# Side-chain swaps in a nanobody against Meloidogyne major sperm protein

The starting design is a nanobody (VHH) modeled against the strands and adjoining loops of major sperm protein from Meloidogyne. All structures and binding effects here are computed, and none has been tested by experiment.

Target sequence: MESLSISPTIARCLSEGDHFYISIRNEGETRFAFKIKISNTAYYKVSENYGFVNPTSTKIIGILRLNGRPGNTKLCVCFATTQPNETQTPNSIIPQGSDGEFYKLIILKAVPHFEQNNALSNSVSDD

Starting design: QVQLQESGGGLVQPGGSLRLSCAASGTGSNLNNVGWYRQAPGKERELVASIILGSWLYYAESVEGRFTISRDNVKNTLYLQMNSLKPEDTAMYYCRDVEANSWGQGTQVTVSS

Folding the sequences together gives this model.
């Protein structure tokens, strides 16, 4: 597990609409199947719901935030070990309702644009 | 740092067309995770169109079929082709580079007879 990581663990986005990405980094020798679970699918779409991450590889997942209510949403990346020549699909390996062998959590924080514009890290002078 | 500069806005009649441009410059600009937003007076800024991971295209329902997002990686420029423009498309249009968390300063589009 030390060799498998996701980033970021907290992702901020605009509640009025946004997009970003997360990374699944596999620095080890084990191939993993993954599945993405989101606690509120009304506001989020992902570029790949299921897949594999090969040894010594990084998988990039695009995330689209649709216009909706501000707030926090949990995104879980569920994992299961696989053989290098696995022929089953990822959703067969991690069936519906399963969290796989383990999971990693990302918090998606959707904030209104006016809060992001007023944040110190994103301040722009009007003077 | 990535700097973004929009152009191509203006006054146009309903049913007309405009093409917005967003020139990107600076270290690391690659236009793989970019989008167009708009904000009308008194309204929230909204996402209009995106390129995600260089290939996944998104359009807001209000512009689907009328607007086209595209890019030219040689010129490092993002485009928004806006056809069949309506008065409700009147807004300040902004481009954004998500990786850099950079915004342009905006270009005004006004659709009026």
């Amino acid at each position: 597990m030390e060799s498998l990581s996701i980033s970021p663990t907290i992702a901020r986005c605009l509640s009025e609409g946004d997009h970003f990405y997360i990374s699944i980094r596999n620095e080890g020798e084990t191939r993993f199947a993954f599945k993405i679970k989101i606690s509120n699918t009304a506001y989020y779409k992902v570029s790949e719901n299921y897949g594999f991450v090969n040894p010594t590889s990084t998988k990039i997942i695009g995330i689209l935030r649709l216009n909706g209510r501000p707030g926090n949403t949990k995104l879980c990346v569920c994992f299961a070990t696989t053989q290098p020549n696995e022929t089953q699909t990822p959703n067969s390996i991690i069936p519906q309702g399963s969290d796989g062998e383990f999971y990693k959590l990302i918090i998606l924080k959707a904030v209104p644009h006016f809060e992001q514009n007023n944040a110190l890290s994103n301040s722009v002078s009007d003077d | 740092q990535v700097q973004l500069q929009e152009s191509g806005g203006g006054l146009v009649q309903p049913g007309g067309s405009l093409r917005l441009s967003c020139a990107a410059s600076g270290t690391g600009s690659n236009l793989n995770n970019v989008g167009w937003y708009r904000q009308a007076p008194g309204k929230e800024r909204e996402l209009v169109a995106s390129i995600i991971l260089g290939s996944w295209l998104y359009y807001a329902e209000s512009v689907e079929g009328r607007f086209t997002i595209s890019r030219d990686n040689v010129k490092n420029t993002l485009y928004l082709q806006m056809n069949s423009l309506k008065p409700e498309d009147t807004a300040m249009y902004y481009c954004r580079d998500v990786e850099a968390n950079s915004w342009g300063q905006g270009t005004q589009v006004t659709v009026s007879s």

Numbering is sequential along each chain, not by an antibody scheme. The binder surrounds target H19 with V34 from CDR1, S50 and I52 from CDR2, and V98 from CDR3. Binder N33, L53 and E99 lie against target Y21, while CDR2 covers the target stretch from I60 to L66. Binder R96 forms a salt bridge with target D18, and the framework reaches target L14, E16, G17, D18 and H113. Each round alters the best design so far, called the parent, and is compared with it. Swaps always name binder residues.

Round 1. S55T in CDR2 and E99R in CDR3 together lower predicted affinity. Position 55 makes no lasting target contact with either side chain, while R99 only grazes the target Y21 that E99 rests against. Poorer packing there may explain the decline, though the swaps are not tested separately.

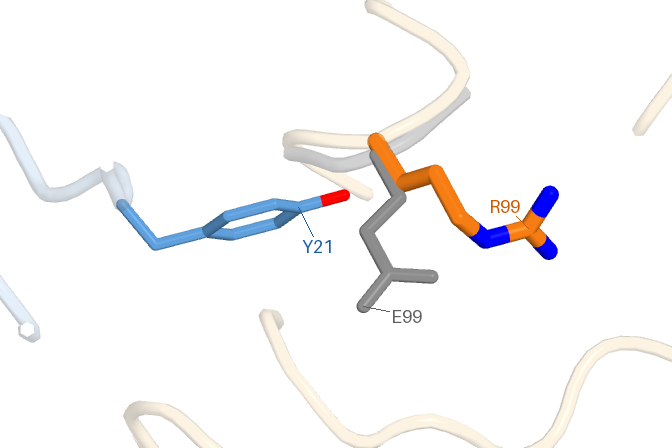
E99R beside target Y21, with the old side chain in gray, the new one in orange and the target in blue. Throughout, dashed lines are the polar contacts of just the one model drawn; a bond that most other predictions lack is treated as absent in the text.

Round 2. With I52N in CDR2, the design ranks far lower. I52 sits against target H19 and L64, and the variant has no reliably modeled pose. A polar amide probably suits this partly nonpolar site poorly.

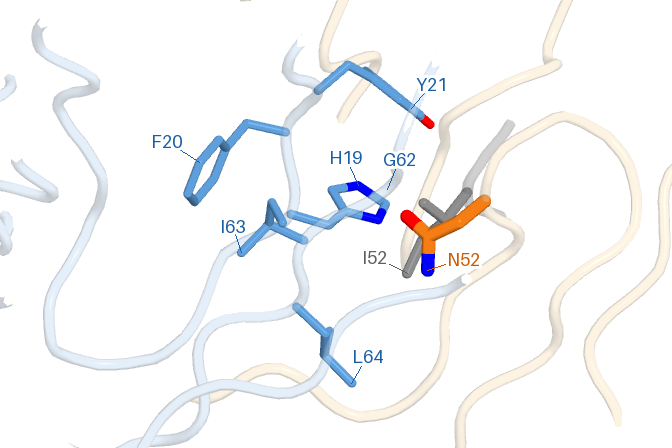
I52N with target H19, G62, L64 and their neighbors.

Round 3. L53I in CDR2 gives a much higher predicted affinity and becomes the parent. Leucine contacts target Y21, I60, I61 and G62, and isoleucine keeps all but I61. Branching closer to the backbone may fit this strand surface better, but the contacts alone do not explain the gain.

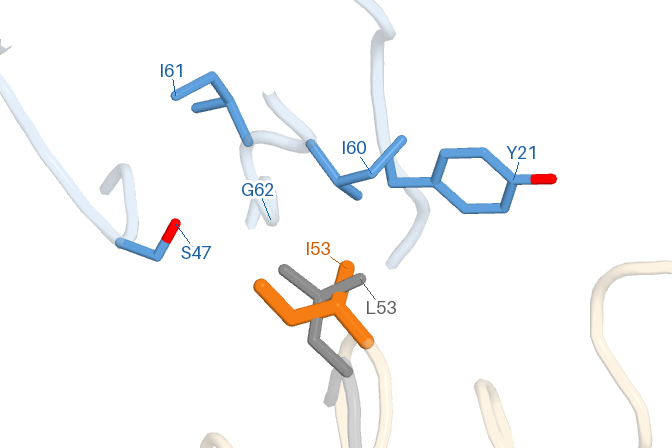
L53I with target Y21, S47, I60, I61 and G62.

Round 4. S55T paired with E99M ranks higher, and both swaps are carried forward. T55 has no steady partner, and M99 lies against target Y21 as glutamate did. Binder R45 gains contact with target H113, while hydrogen bonds from binder Y37 to target G17 and binder S50 to target H19 disappear. Methionine plausibly suits an aromatic ring better than a carboxylate does, but the gain belongs to the pair.

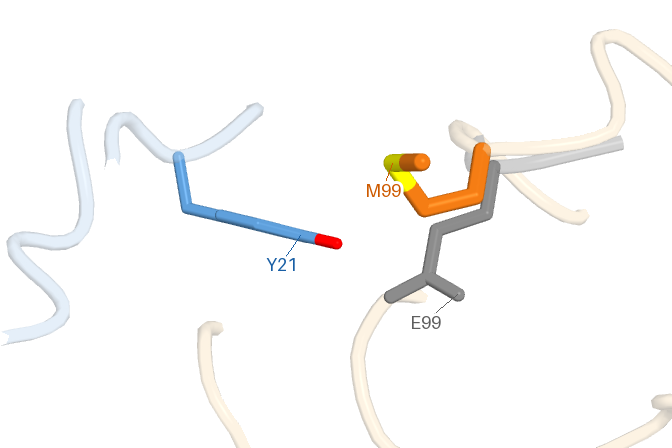
E99M beside target Y21.

Round 5. After R96F in CDR3, predicted affinity is far lower. Phenylalanine cannot replace arginine's salt bridge to target D18, and the variant cannot be placed with confidence. A rigid, uncharged ring is probably a poor neighbor for this acidic residue.

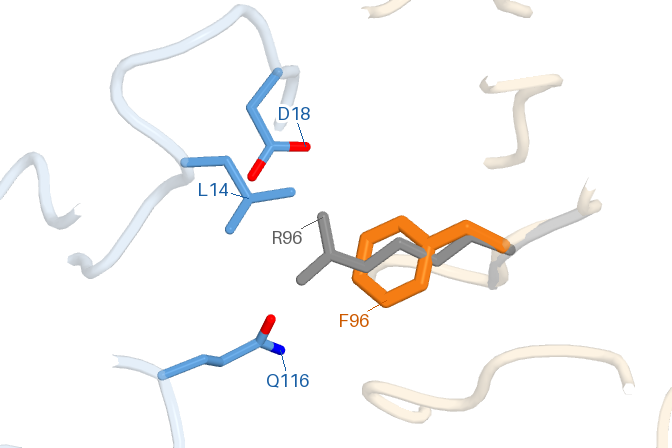
R96F laid onto the parent's pose, with target L14, D18 and Q116.

Round 6. V34L in CDR1 leaves the ranking essentially unchanged and is not kept. Both side chains only brush target H19. Nearby, binder N32 gains a backbone hydrogen bond to target Y21 as binder N33 loses contact with it, and such shifts may roughly cancel.

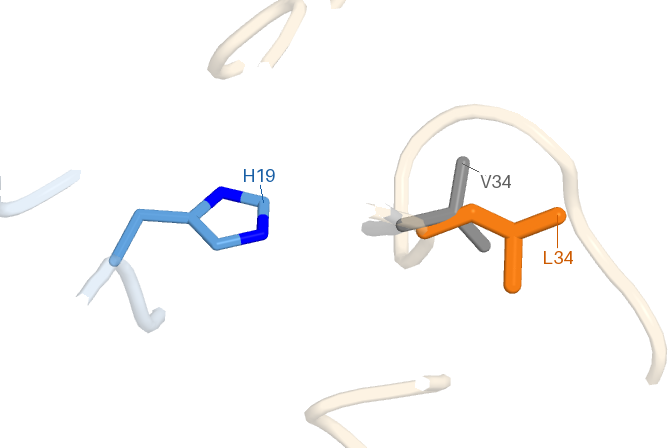
V34L beside target H19.

Round 7. Combining V34P with V98L in CDR3 ranks far lower. In the parent, V34 skims target H19 and V98 rests on target H19 and F20; the variant has no dependable pose. Proline may distort the backbone, or leucine may crowd the target's rings, and the two effects cannot be separated.

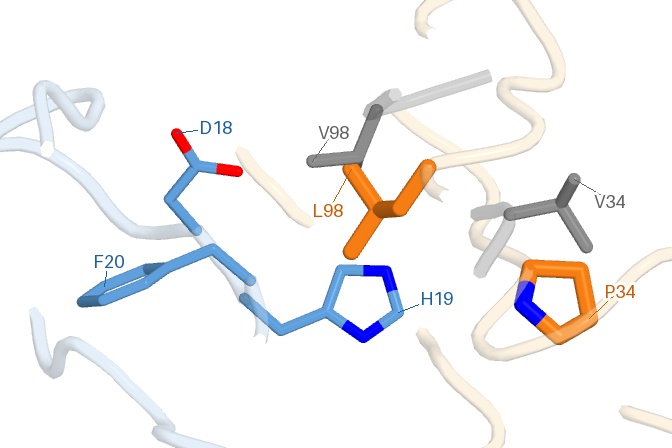
V98L and V34P with target D18, H19 and F20.

Round 8. I52L lowers predicted affinity sharply. Leucine keeps isoleucine's contacts with target H19 and G62 but loses target L64, and binder N33 and W103 lose target Y21 and L14, respectively. Since the two side chains are nonpolar isomers, shape appears to matter here.

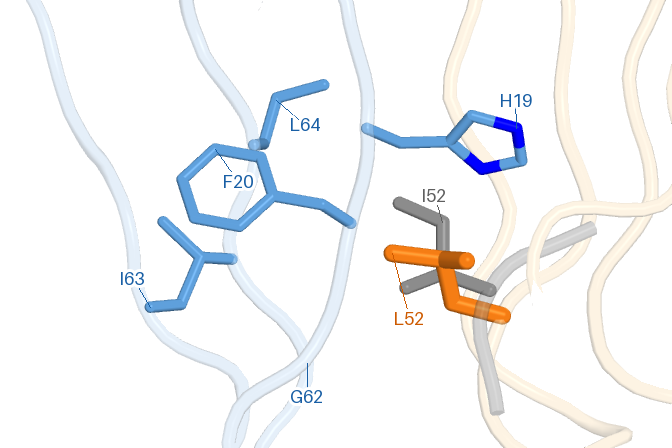
I52L with target H19, F20, G62, I63 and L64.

Round 9. R96K ranks higher and joins the parent. The salt bridge disappears, leaving lysine in only light contact with target D18 and H19. Meanwhile binder N33 shifts from target Y21 to a hydrogen bond with target H19, binder Y37 settles against target D18, and binder E44 no longer sits close to the like-charged target E16. The slimmer cation may permit this rearrangement while keeping a positive charge near the aspartate.

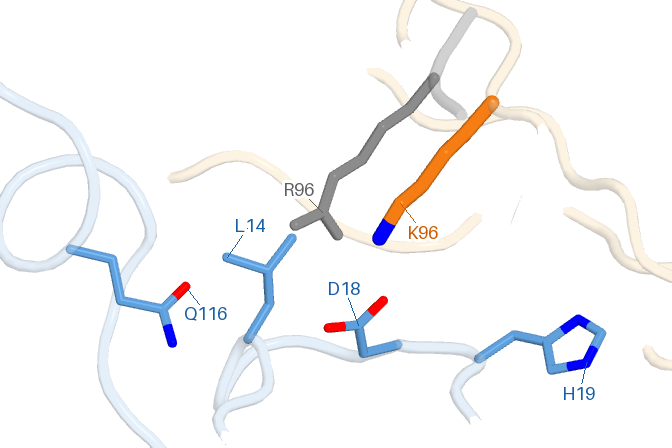
R96K with target L14, D18, H19 and Q116.

Round 10. For Y58D in CDR2, predicted affinity is much lower. Tyrosine covers target L64 and L66, whereas the aspartate variant has an uncertain pose. A short, charged side chain is presumably a poor substitute for a ring over these leucines.

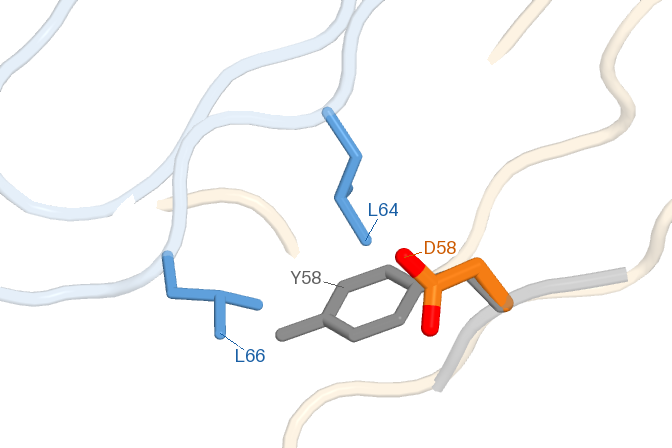
Y58D laid onto the parent's pose, with target L64 and L66.

Round 11. The V98T variant ranks lower. Threonine adds hydrogen bonds to the backbone and side chain of target H19 but gives up valine's contact with target F20. Binder N33 and Y37 also lose their hydrogen bonds to target H19, so the new bonds seem to come at the expense of existing ones.

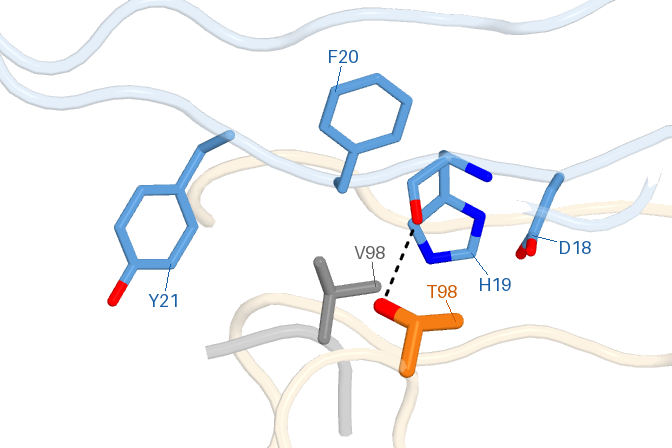
V98T with target D18, H19, F20 and Y21.

Round 12. N33L in CDR1 brings a far lower predicted affinity. Leucine touches target H19 and Y21 but cannot make asparagine's hydrogen bond to the histidine, and binder S50 loses its bond there too. The added nonpolar contact apparently does not make up for these polar ones.

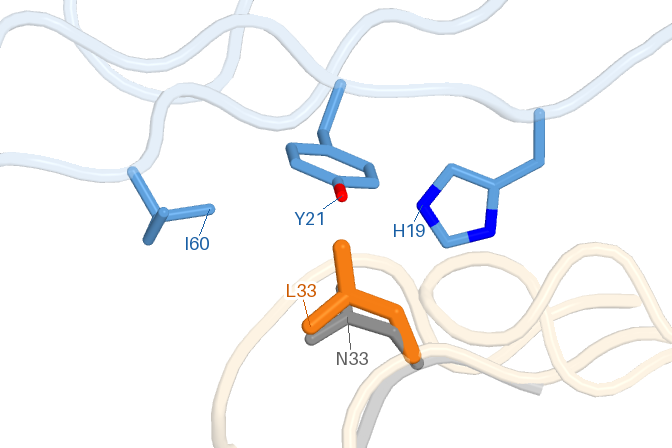
N33L with target H19, Y21 and I60.

Round 13. I52S ranks far lower than the parent. Isoleucine spans target H19, G62 and L64, and no trustworthy pose emerges with serine. It is probably too small and polar to fill that space.

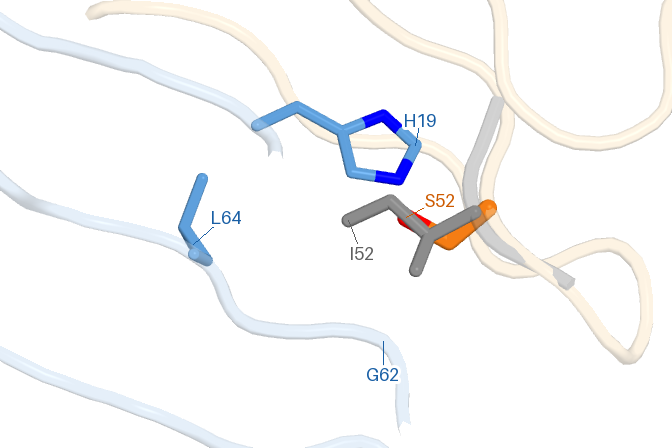
I52S laid onto the parent's pose, with target H19, G62 and L64.

Round 14. With N33F, predicted affinity is much lower. The ring reaches target H19, F20 and G62, but the hydrogen bond to the histidine is gone. Binder E44 also loses its bonds to the backbone of target H113 and F114. Taken with N33L, this suggests that a small polar residue serves position 33 better than nonpolar bulk.

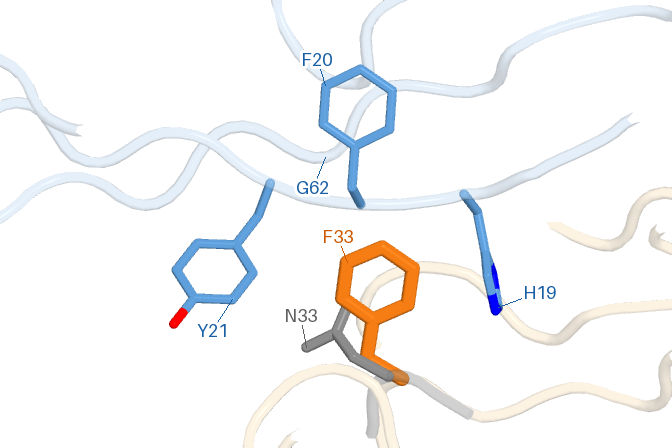
N33F with target H19, F20, Y21 and G62.

Round 15. I51L and I53Y, both in CDR2, together rank far lower. The parent's I51 hardly reaches target H19, while its I53 fits against target I60 and G62. The variant's placement is unresolved. Tyrosine may be too large for the site, although an effect of I51L cannot be excluded.

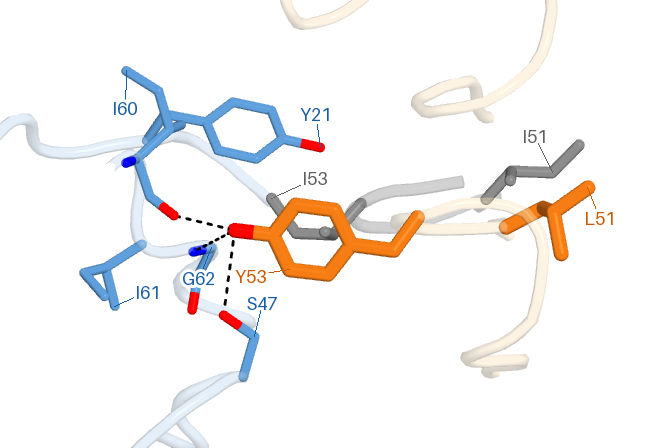
I53Y and I51L with target Y21, S47, I60, I61 and G62.

Round 16. Predicted affinity is far lower when I53G accompanies M99R. Glycine loses the contacts with target I60 and G62, and arginine keeps target Y21 but not I60. Both swaps thus withdraw from the same nonpolar residue, a likely cause of the drop.

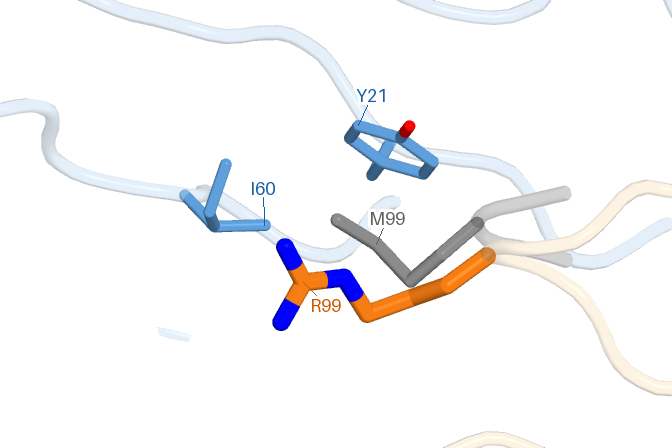
M99R with target Y21 and I60.

Round 17. The pair I53A and M99E ranks much lower. Alanine holds neither of isoleucine's contacts, and glutamate retains only target Y21. Target I60 again loses both partners, which supports its importance without showing which swap costs more.

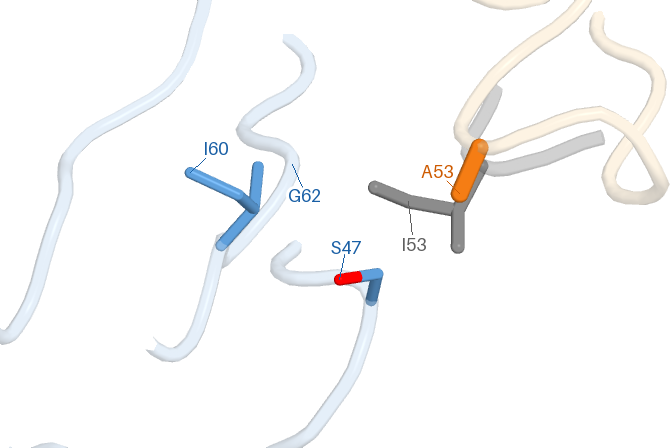
I53A with target S47, I60 and G62.

Round 18. S50R with Y58H, both in CDR2, yields a far lower predicted affinity. The parent's S50 hydrogen-bonds to target H19 and its Y58 lies over target L64 and L66; the variant has no convincing pose. Arginine may crowd the first site, and histidine may cover the second less well.

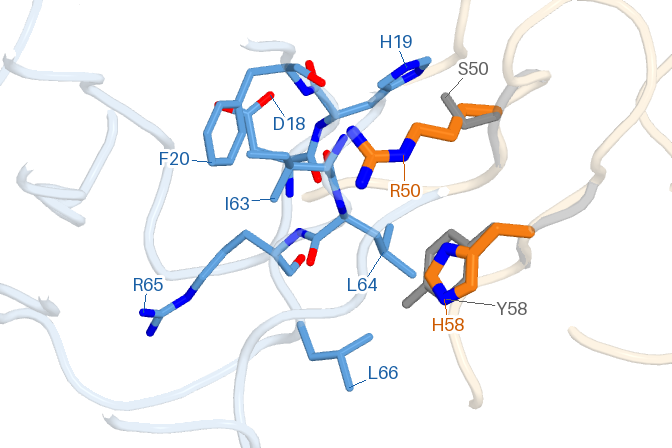
S50R and Y58H laid onto the parent's pose, with target residues including H19, L64 and L66.

Round 19. I52L combined with Y58F ranks far lower. Both original residues touch target L64, and the variant's pose is too uncertain to assign contacts. Because I52L alone costs an earlier parent heavily, this result says little about the tyrosine hydroxyl.

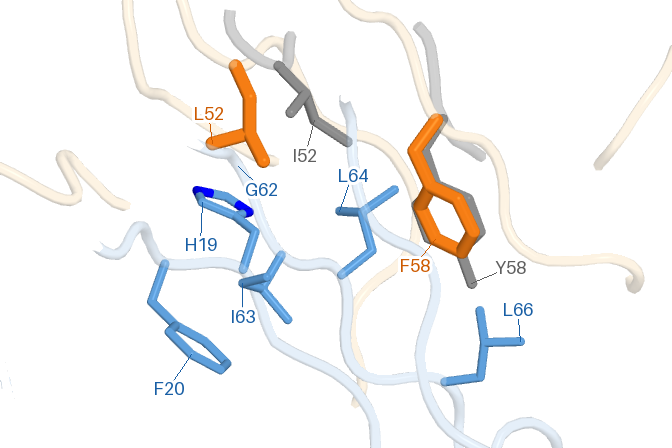
I52L and Y58F with target residues including H19, G62, L64 and L66.

The best design is the parent from round 9. It carries L53I, S55T, R96K and E99M, ranks far higher than the start, and has a confidently predicted interface.

Final design: QVQLQESGGGLVQPGGSLRLSCAASGTGSNLNNVGWYRQAPGKERELVASIIIGTWLYYAESVEGRFTISRDNVKNTLYLQMNSLKPEDTAMYYCKDVMANSWGQGTQVTVSS

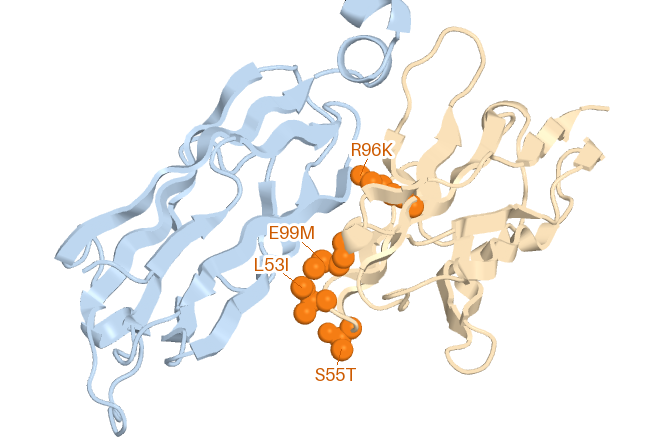
The final complex, with the target in pale blue, the binder in pale orange and the side chains that differ from the start as orange spheres.

The predictions favor a binder that surrounds target H19 with compact side chains: N33 and S50 for hydrogen bonds, and nonpolar V98, which also reaches target F20. Along the target surface from I60 to L66, they favor closely fitted hydrophobic residues. These are isoleucine at binder positions 52 and 53, where even leucine ranks far lower, and tyrosine at 58. Binder M99 bridges target Y21 and I60, though its benefit is seen only together with T55. Near target D18, binder position 96 does best with lysine among the residues tried, and a direct salt bridge is not required.

Binder W56 and framework residues Y37 and E44 to L47 complete the modeled interface, but no swap tests them. The predictions argue against bulky nonpolar residues at binder position 33, small polar ones at 52, aspartate at 58, phenylalanine at 96, threonine at 98, and paired changes that uncover target I60. Overall, they favor preserving the fit around target H19 and the nonpolar strand over adding contacts that displace existing ones.